# Side-chain requirements for a nanobody against a Streptomyces TusA family protein

A single histidine lies among valines and charged residues on a β-sheet of the target, a Streptomyces sulfurtransferase of the TusA family. This sheet, with neighbouring loop and helix residues, formed the site for a 119-residue nanobody.

Target sequence: MCAASPAASSDATAPDDSVRAVVDAGGEPWSRILVLLERRRCELPLGSVLELHSANPQVRSSVREWCRLTGSTLLAEEETGDVSAYRIKLPPPPVHGTPTPFPVPKPESP

Starting nanobody: EVQLQESGGGLVQAGGSLRLSCAASGRSISDYAMGWFRQAPGKEREFVAEITGKYSITYYADSVKGRFTISRDNAKNTVYLQMNSLKPEDTAVYYCAALDTYSVGTRYWGQGTQVTVSS

This is the structural model for those sequences.
């Protein structure tokens, strides 16, 4: 479970589809990408959009599984040369009394 | 800090085309996710298009897909929005925006340029 963080800017509307962070992971394995994604998930308001850029084609299924486990939505998957871009919307803020939606995903072994 | 200046707005007939420019100064646009937003009178500002990262990854609102194209020229430090097949519903003030992708929260905005599409 993420430590509580204040919203970085309340004037940046959390439910829009504009990106709030980009994770440029290069060719890193999933175990490293997971750490980077979890850090961003903890830093960003719920409902924020982040974009993962990865040159490692082996992580595609892990990204999709991470989205499923965290309740995130994969908005788009684009390829440009050797790089895949995964546009991910974090789950929306809970509505009145809704439980916290974030399970802790396990790191993937290489 | 980045400063943004939009240009290229105007009046155009429905079905027409217009190209907006956003000139940046102070910082390189490669340090930011660059995007276009629009705001019609009485409505909230809405996302239109975005270009991110060193590979120029693009993303579009559903309402403009296939009609609008975002691009950038890093040598001129300028972002463009090519708007084709314009509809009266596209009438709005268009804003260029820059988001520092390494920090959470700060977007920098231009002053806006008016686009009016007549039927």

All structures and effects described here were computed, and none was confirmed by experiment. Residues are numbered sequentially along each chain, without an antibody numbering scheme.

At the start, the nanobody's CDR2 loop lay against target residues Val19, Glu51, His53, Val83, Ala85 and Arg87. CDR3 met the target's Val19, Arg20, Val22, Arg40, Glu43 and Leu44, while framework residues Phe37 and Phe47 rested on target Ser18. In each round, a script changed the best design so far, called the baseline, and the variant was compared with it.

## 1. Position 99 in CDR3

With L99T, the modelled interface improved greatly, and the variant became the baseline. Leucine had packed against target Val19 and Arg20, whereas threonine only grazed them. Nearby, binder Thr101 gained contact with target Arg20 and Ala21, and binder Ser103 formed a backbone hydrogen bond to target Arg40, although binder Val104 lost its packing on target Leu44. The smaller side chain may have let the rest of the loop settle closer.

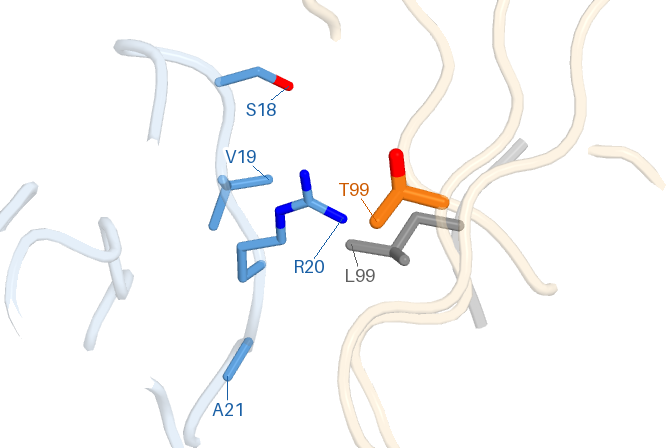
L99T beside target Ser18, Val19, Arg20 and Ala21, with the old side chain in gray, the new one in orange and target residues in blue. In every panel, a dashed line is a polar contact in that particular model; the text follows the consensus of the predictions, so the two can differ.

## 2. Position 105 in CDR3

G105R caused the modelled interface to deteriorate sharply. The glycine had made a backbone hydrogen bond to target Arg20, and with arginine in its place the nanobody could not be positioned with confidence. A long, positive side chain near another arginine could have brought both crowding and repulsion. Gly105 was kept.

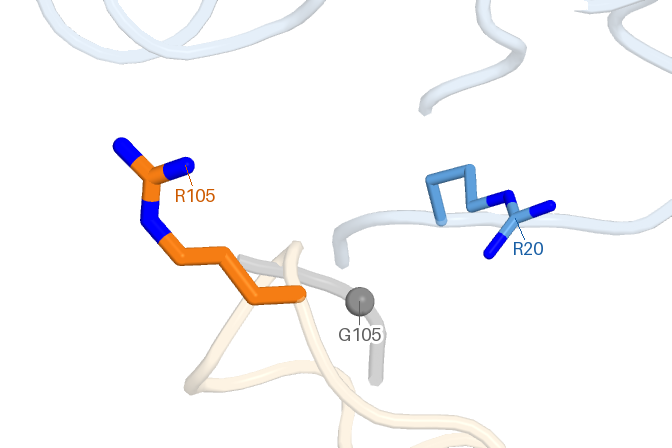
G105R laid onto the earlier design's pose, with target Arg20.

## 3. Positions 52, 57 and 104

Under T52R/I57V/V104L the modelled interface improved, and all three changes were carried forward. In CDR2, Thr52 had hydrogen-bonded to target Glu51. Arginine formed a salt bridge there and packed against target Val19, Val22 and Glu51, despite lying near the positive target Arg87. Val57 kept the isoleucine's contact with target His53 but not with Ala85. In CDR3, Leu104 reached target Glu43, where valine had only brushed Arg20 and Leu44.

Binder Lys54 and Tyr55 also gained hydrogen bonds to target Asp24 and Gly26, respectively, while binder Phe37, Phe47 and Glu50 let go of target Ser18. This round alone could not divide the credit among the changes.

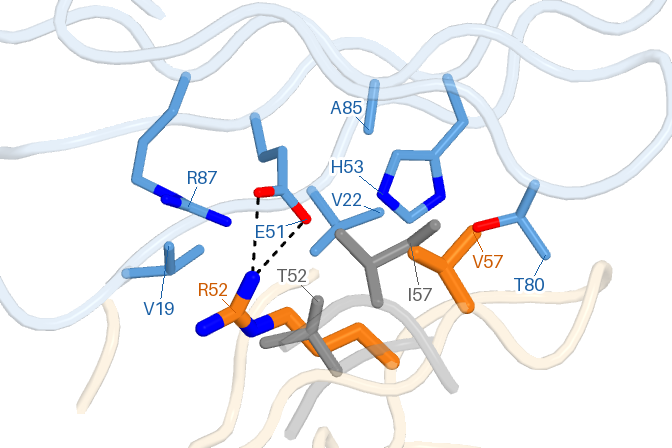
T52R and I57V among target Val19, Val22, Glu51, His53, Ala85 and Arg87.

## 4. Position 101 in CDR3

The modelled interface deteriorated markedly with T101R, which was discarded. Threonine had lain along target Arg20, Ala21 and Val22, with backbone hydrogen bonds to Val22 and Arg40. Arginine kept all of this and added packing and a hydrogen bond at target Val19. However, binder Thr99 and Gly105 lost their contacts with target Arg20, and binder Arg52 its packing on target Glu51. The larger residue apparently gained at its neighbours' expense.

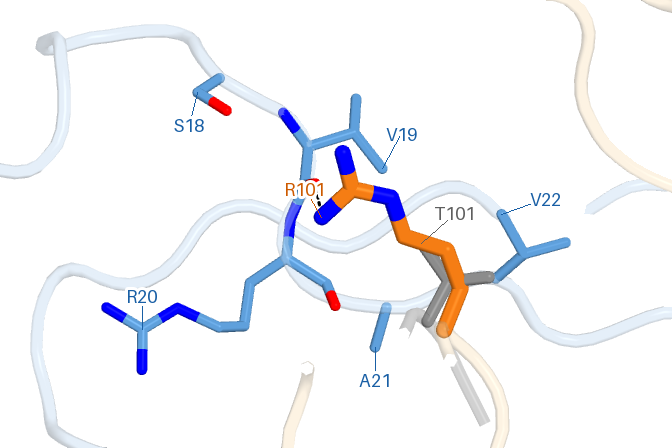
T101R alongside target Ser18, Val19, Arg20, Ala21 and Val22.

## 5. Position 53 in CDR2

G53L led to a large deterioration of the modelled interface and was not retained. Glycine had lightly touched target Val22, Asp24 and His53, but leucine found no stable contact and the pose shifted. Binder Lys54 and Tyr55 lost their hydrogen bonds, binder Arg52 left target Val19, and the contacts with target Ser18 returned. The loop probably needed glycine's small size or backbone freedom to approach the sheet.

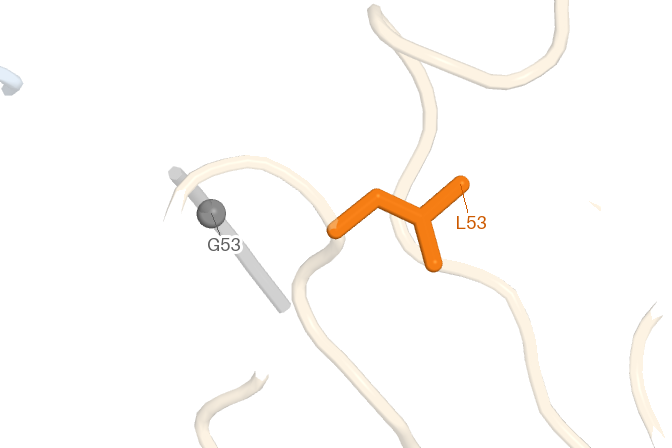
G53L with the old binder laid onto the new pose, where no target residue is close enough to be drawn.

## 6. Position 57 in CDR2

After V57A, the modelled interface deteriorated substantially, so valine stayed. Alanine did not maintain valine's packing on target His53. Binder Arg52 also lost its packing on target Val19, Val22 and Glu51, and the Ser18 contacts reappeared. Since both isoleucine and valine had reached the histidine, a lone methyl group was probably too short to support this part of the loop.

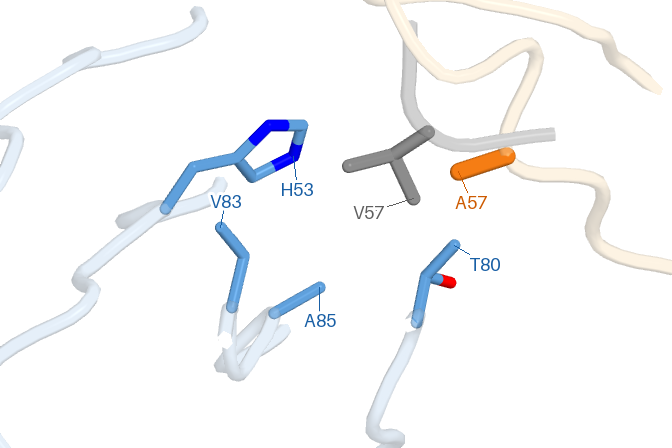
V57A near target His53, Thr80, Val83 and Ala85.

## 7. Positions 54, 59 and 99

K54Y/Y59K/T99V made the modelled interface deteriorate severely, and none of the three was adopted. In the baseline, Lys54 had packed on target Asp24 and bonded to it through the backbone, Tyr59 had rested on target Glu78, and Thr99 on target Arg20. The variant had no reliable pose. Removing a positive charge near Asp24, adding one near target Arg87 and losing the threonine hydroxyl were all possible causes, and they could not be separated.

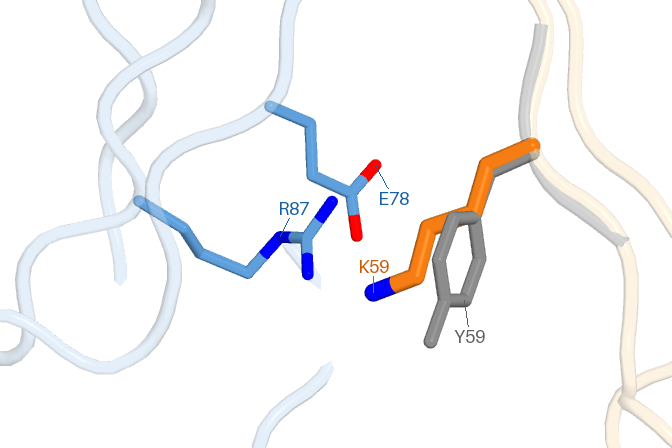
Y59K laid onto the earlier design's pose, with target Glu78 and Arg87.

## 8. Position 104 in CDR3

L104G was rejected after the modelled interface deteriorated considerably. Leucine had packed against Glu43 on the target's helix, whereas glycine made no lasting contact, and binder Thr99 lost its packing on target Arg20. Even a charged residue such as glutamate offers methylene groups to pack against. Leucine may have used these to steady CDR3, which the more flexible glycine could not do.

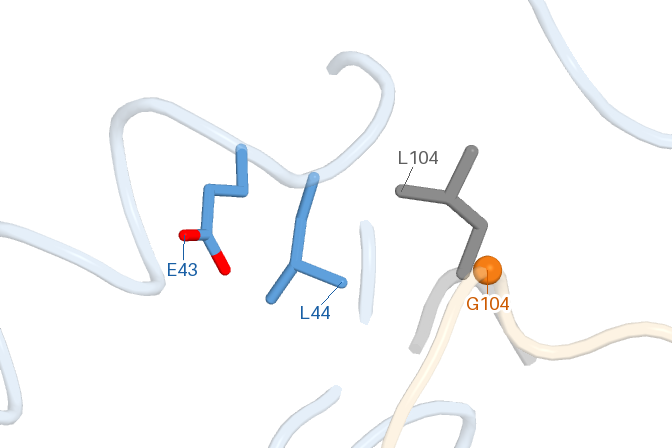
L104G next to target Glu43 and Leu44.

## 9. Position 107 in CDR3

With R107W, the modelled interface deteriorated strongly, leaving the baseline unchanged. Although close to the like charge of target Arg20, the arginine had formed a salt bridge with target Asp16 and a hydrogen bond to Ser18. The tryptophan variant yielded no dependable placement. A rigid, neutral ring system presumably suited this polar loop less well than a flexible, charged side chain.

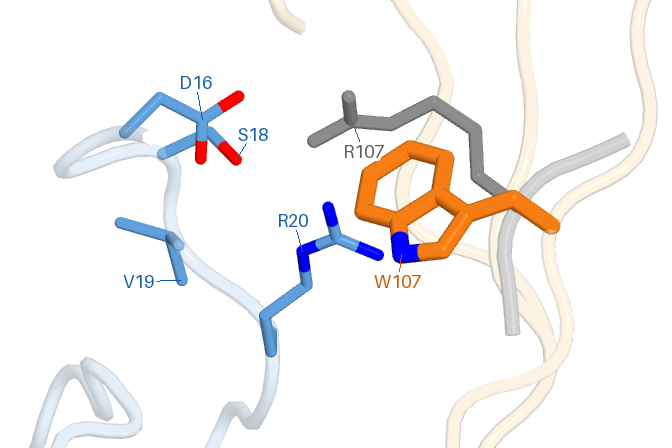
R107W laid onto the earlier design's pose, with target Asp16, Ser18, Val19 and Arg20.

## 10. Position 52 in CDR2

A steep deterioration of the modelled interface followed R52Y, and arginine was retained. No trustworthy pose emerged for the variant. Arginine had offered both an aliphatic stem for target Val19 and Val22 and a charged tip for Glu51. Tyrosine can pack against valines, but it lacks the charge and may have been too rigid for the space.

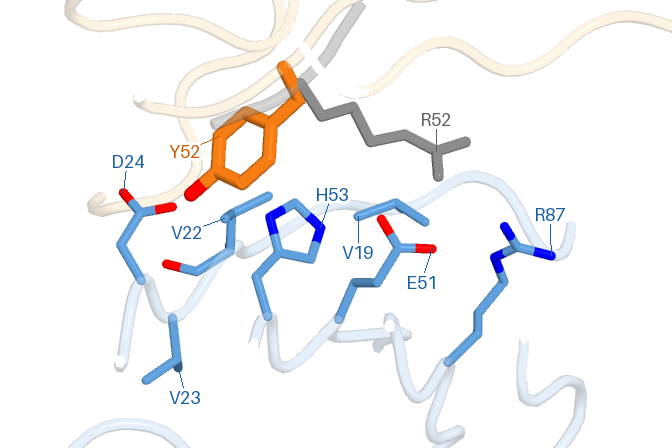
R52Y laid onto the earlier design's pose, with target Val19, Val22, Glu51, His53 and Arg87.

## 11. Positions 52, 101 and 104

For R52T/T101I/L104V, the modelled interface deteriorated by a wide margin, and the set was dropped. Thr52 touched only target Val22, without arginine's salt bridge. Ile101 kept the backbone hydrogen bonds but lost target Arg20, and Val104 gave up target Glu43 for a glancing contact with Leu44. The pose shifted, restoring the Ser18 contacts and breaking the hydrogen bonds of binder Lys54 and Tyr55. No single change could be blamed.

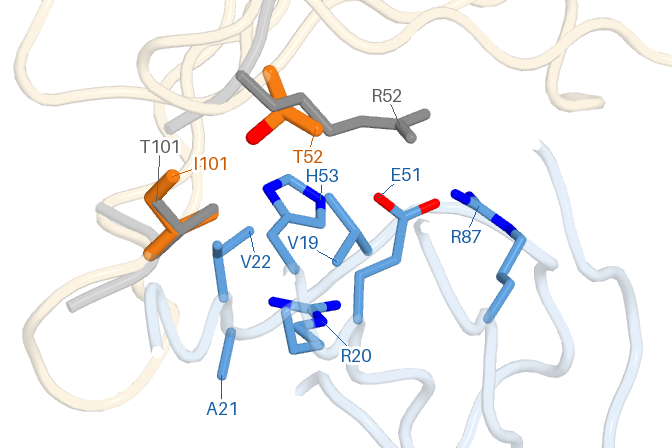
T101I and R52T with target Val19, Arg20, Ala21, Val22, Glu51 and Arg87.

## 12. Position 59 in CDR2

Y59E improved the modelled interface and entered the baseline. Tyrosine had rested on target Glu78, while glutamate packed against target Arg87 and formed a salt bridge with it. Binder Val57 gained contact with target Ala85, and binder Arg52 kept its salt bridge to target Glu51 but lost its packing there. The new negative charge may also have eased repulsion between binder Arg52 and target Arg87.

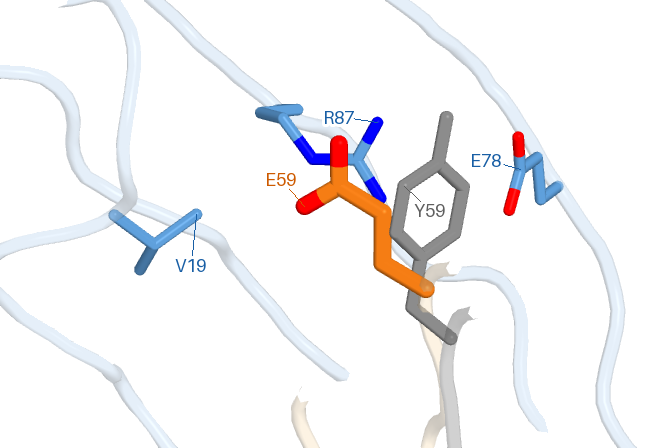
Y59E with target Val19, Glu78 and Arg87.

## 13. Position 52 in CDR2

When R52T was made alone, the modelled interface deteriorated heavily, so Arg52 remained. The variant could not be placed confidently. Threonine had been compatible with the starting pose, but it lacked the reach and charge with which arginine engaged target Val19, Val22 and Glu51. The result suggested that the remodelled CDR2 had come to depend on those contacts.

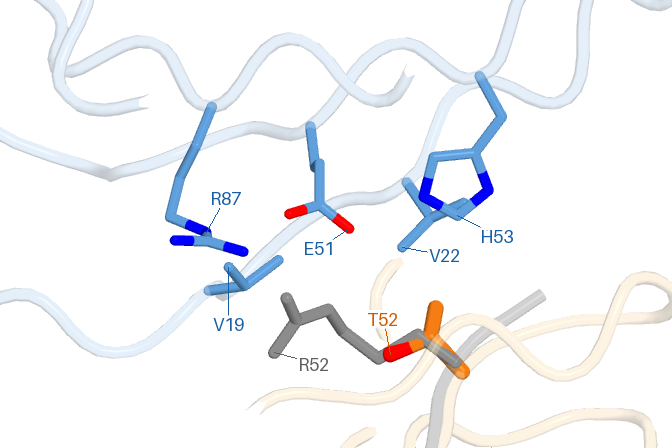
R52T laid onto the earlier design's pose, with target Val19, Val22, Glu51, His53 and Arg87.

## 14. Position 59 in CDR2

E59L produced a major deterioration of the modelled interface, and glutamate was kept. Leucine still packed on target Arg87 but could not form the salt bridge. Binder Arg52 regained packing on target Glu51, while binder Tyr102 and Leu104 lost theirs on target Val22 and Glu43, respectively. As tyrosine and leucine both fared worse than glutamate, charge seemed to matter more here than packing alone.

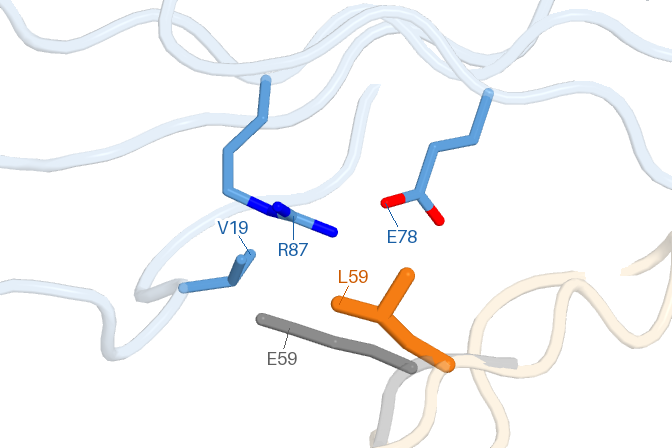
E59L with target Val19, Glu78 and Arg87.

## 15. Position 102 in CDR3

The modelled interface deteriorated greatly under Y102P, which was set aside. Tyrosine had covered target Val22 and Asp24 and hydrogen-bonded to the latter. Proline made only a backbone hydrogen bond to target Arg40. This evidently did not replace the aromatic surface and polar contact, and proline may also have constrained the loop.

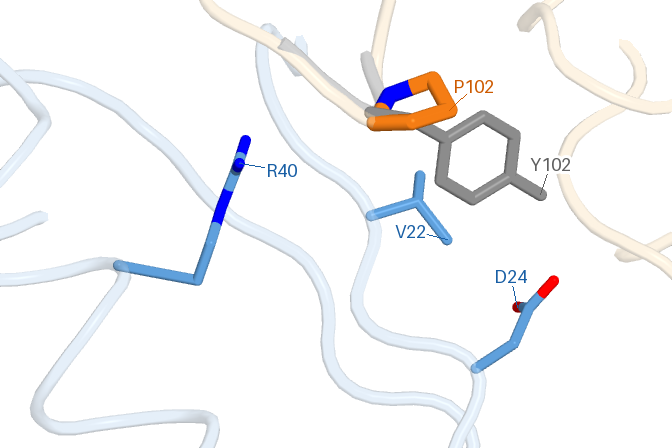
Y102P near target Val22, Asp24 and Arg40.

## 16. Position 55 in CDR2

With Y55N, the modelled interface deteriorated drastically, and the baseline stood. The tyrosine had spanned target Asp24, Gly26, His53 and Val83, whereas the asparagine variant had no credible pose. A short amide was probably unable to cover so broad a patch.

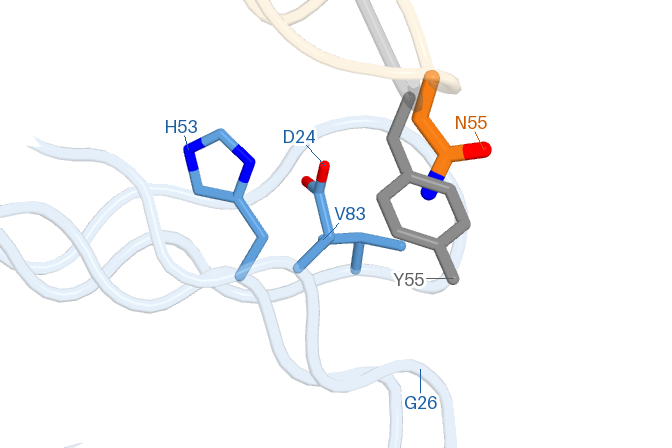
Y55N laid onto the earlier design's pose, with target Asp24, Gly26, His53 and Val83.

## What the predictions favored

The best design carried T52R/I57V/Y59E/L99T/V104L. Its modelled interface was confidently predicted and greatly improved over the start.

Final nanobody: EVQLQESGGGLVQAGGSLRLSCAASGRSISDYAMGWFRQAPGKEREFVAEIRGKYSVTEYADSVKGRFTISRDNAKNTVYLQMNSLKPEDTAVYYCAATDTYSLGTRYWGQGTQVTVSS

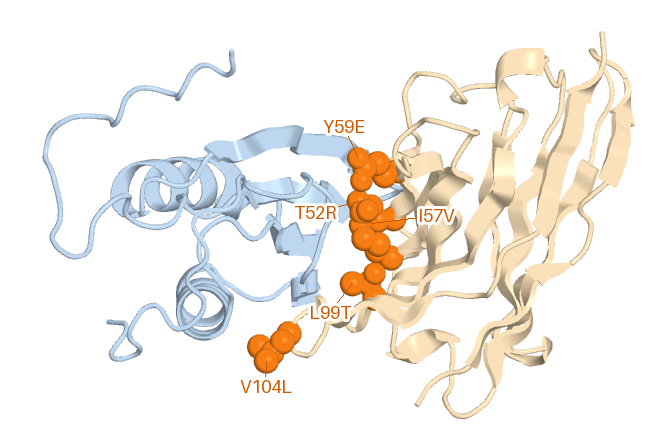
The whole final complex, with the target in pale blue, the binder in pale orange and side chains that differ from the start as orange spheres.

In CDR2, the predictions favored complementary charges, with binder Arg52 facing target Glu51 and binder Glu59 facing target Arg87. Around target His53, they favored a broad aromatic side chain at binder position 55 and a branched aliphatic one at 57, supported by glycine at 53.

In CDR3, they favored compact threonines at 99 and 101 along the target stretch from Arg20 to Val22, and glycine at 105. Binder Tyr102 suited target Val22 and Asp24, binder Leu104 reached target Glu43, and binder Arg107 suited the polar loop around target Ser18.

Changes to avoid included adding bulk at binder positions 53, 99, 101 or 105, shrinking the side chains at 55, 57, 102 or 104, and removing the charges at 52, 59 or 107. Regaining framework contact with target Ser18 did not compensate for losses on the sheet, where the predictions favored close backbone approach, aromatic cover and paired charges.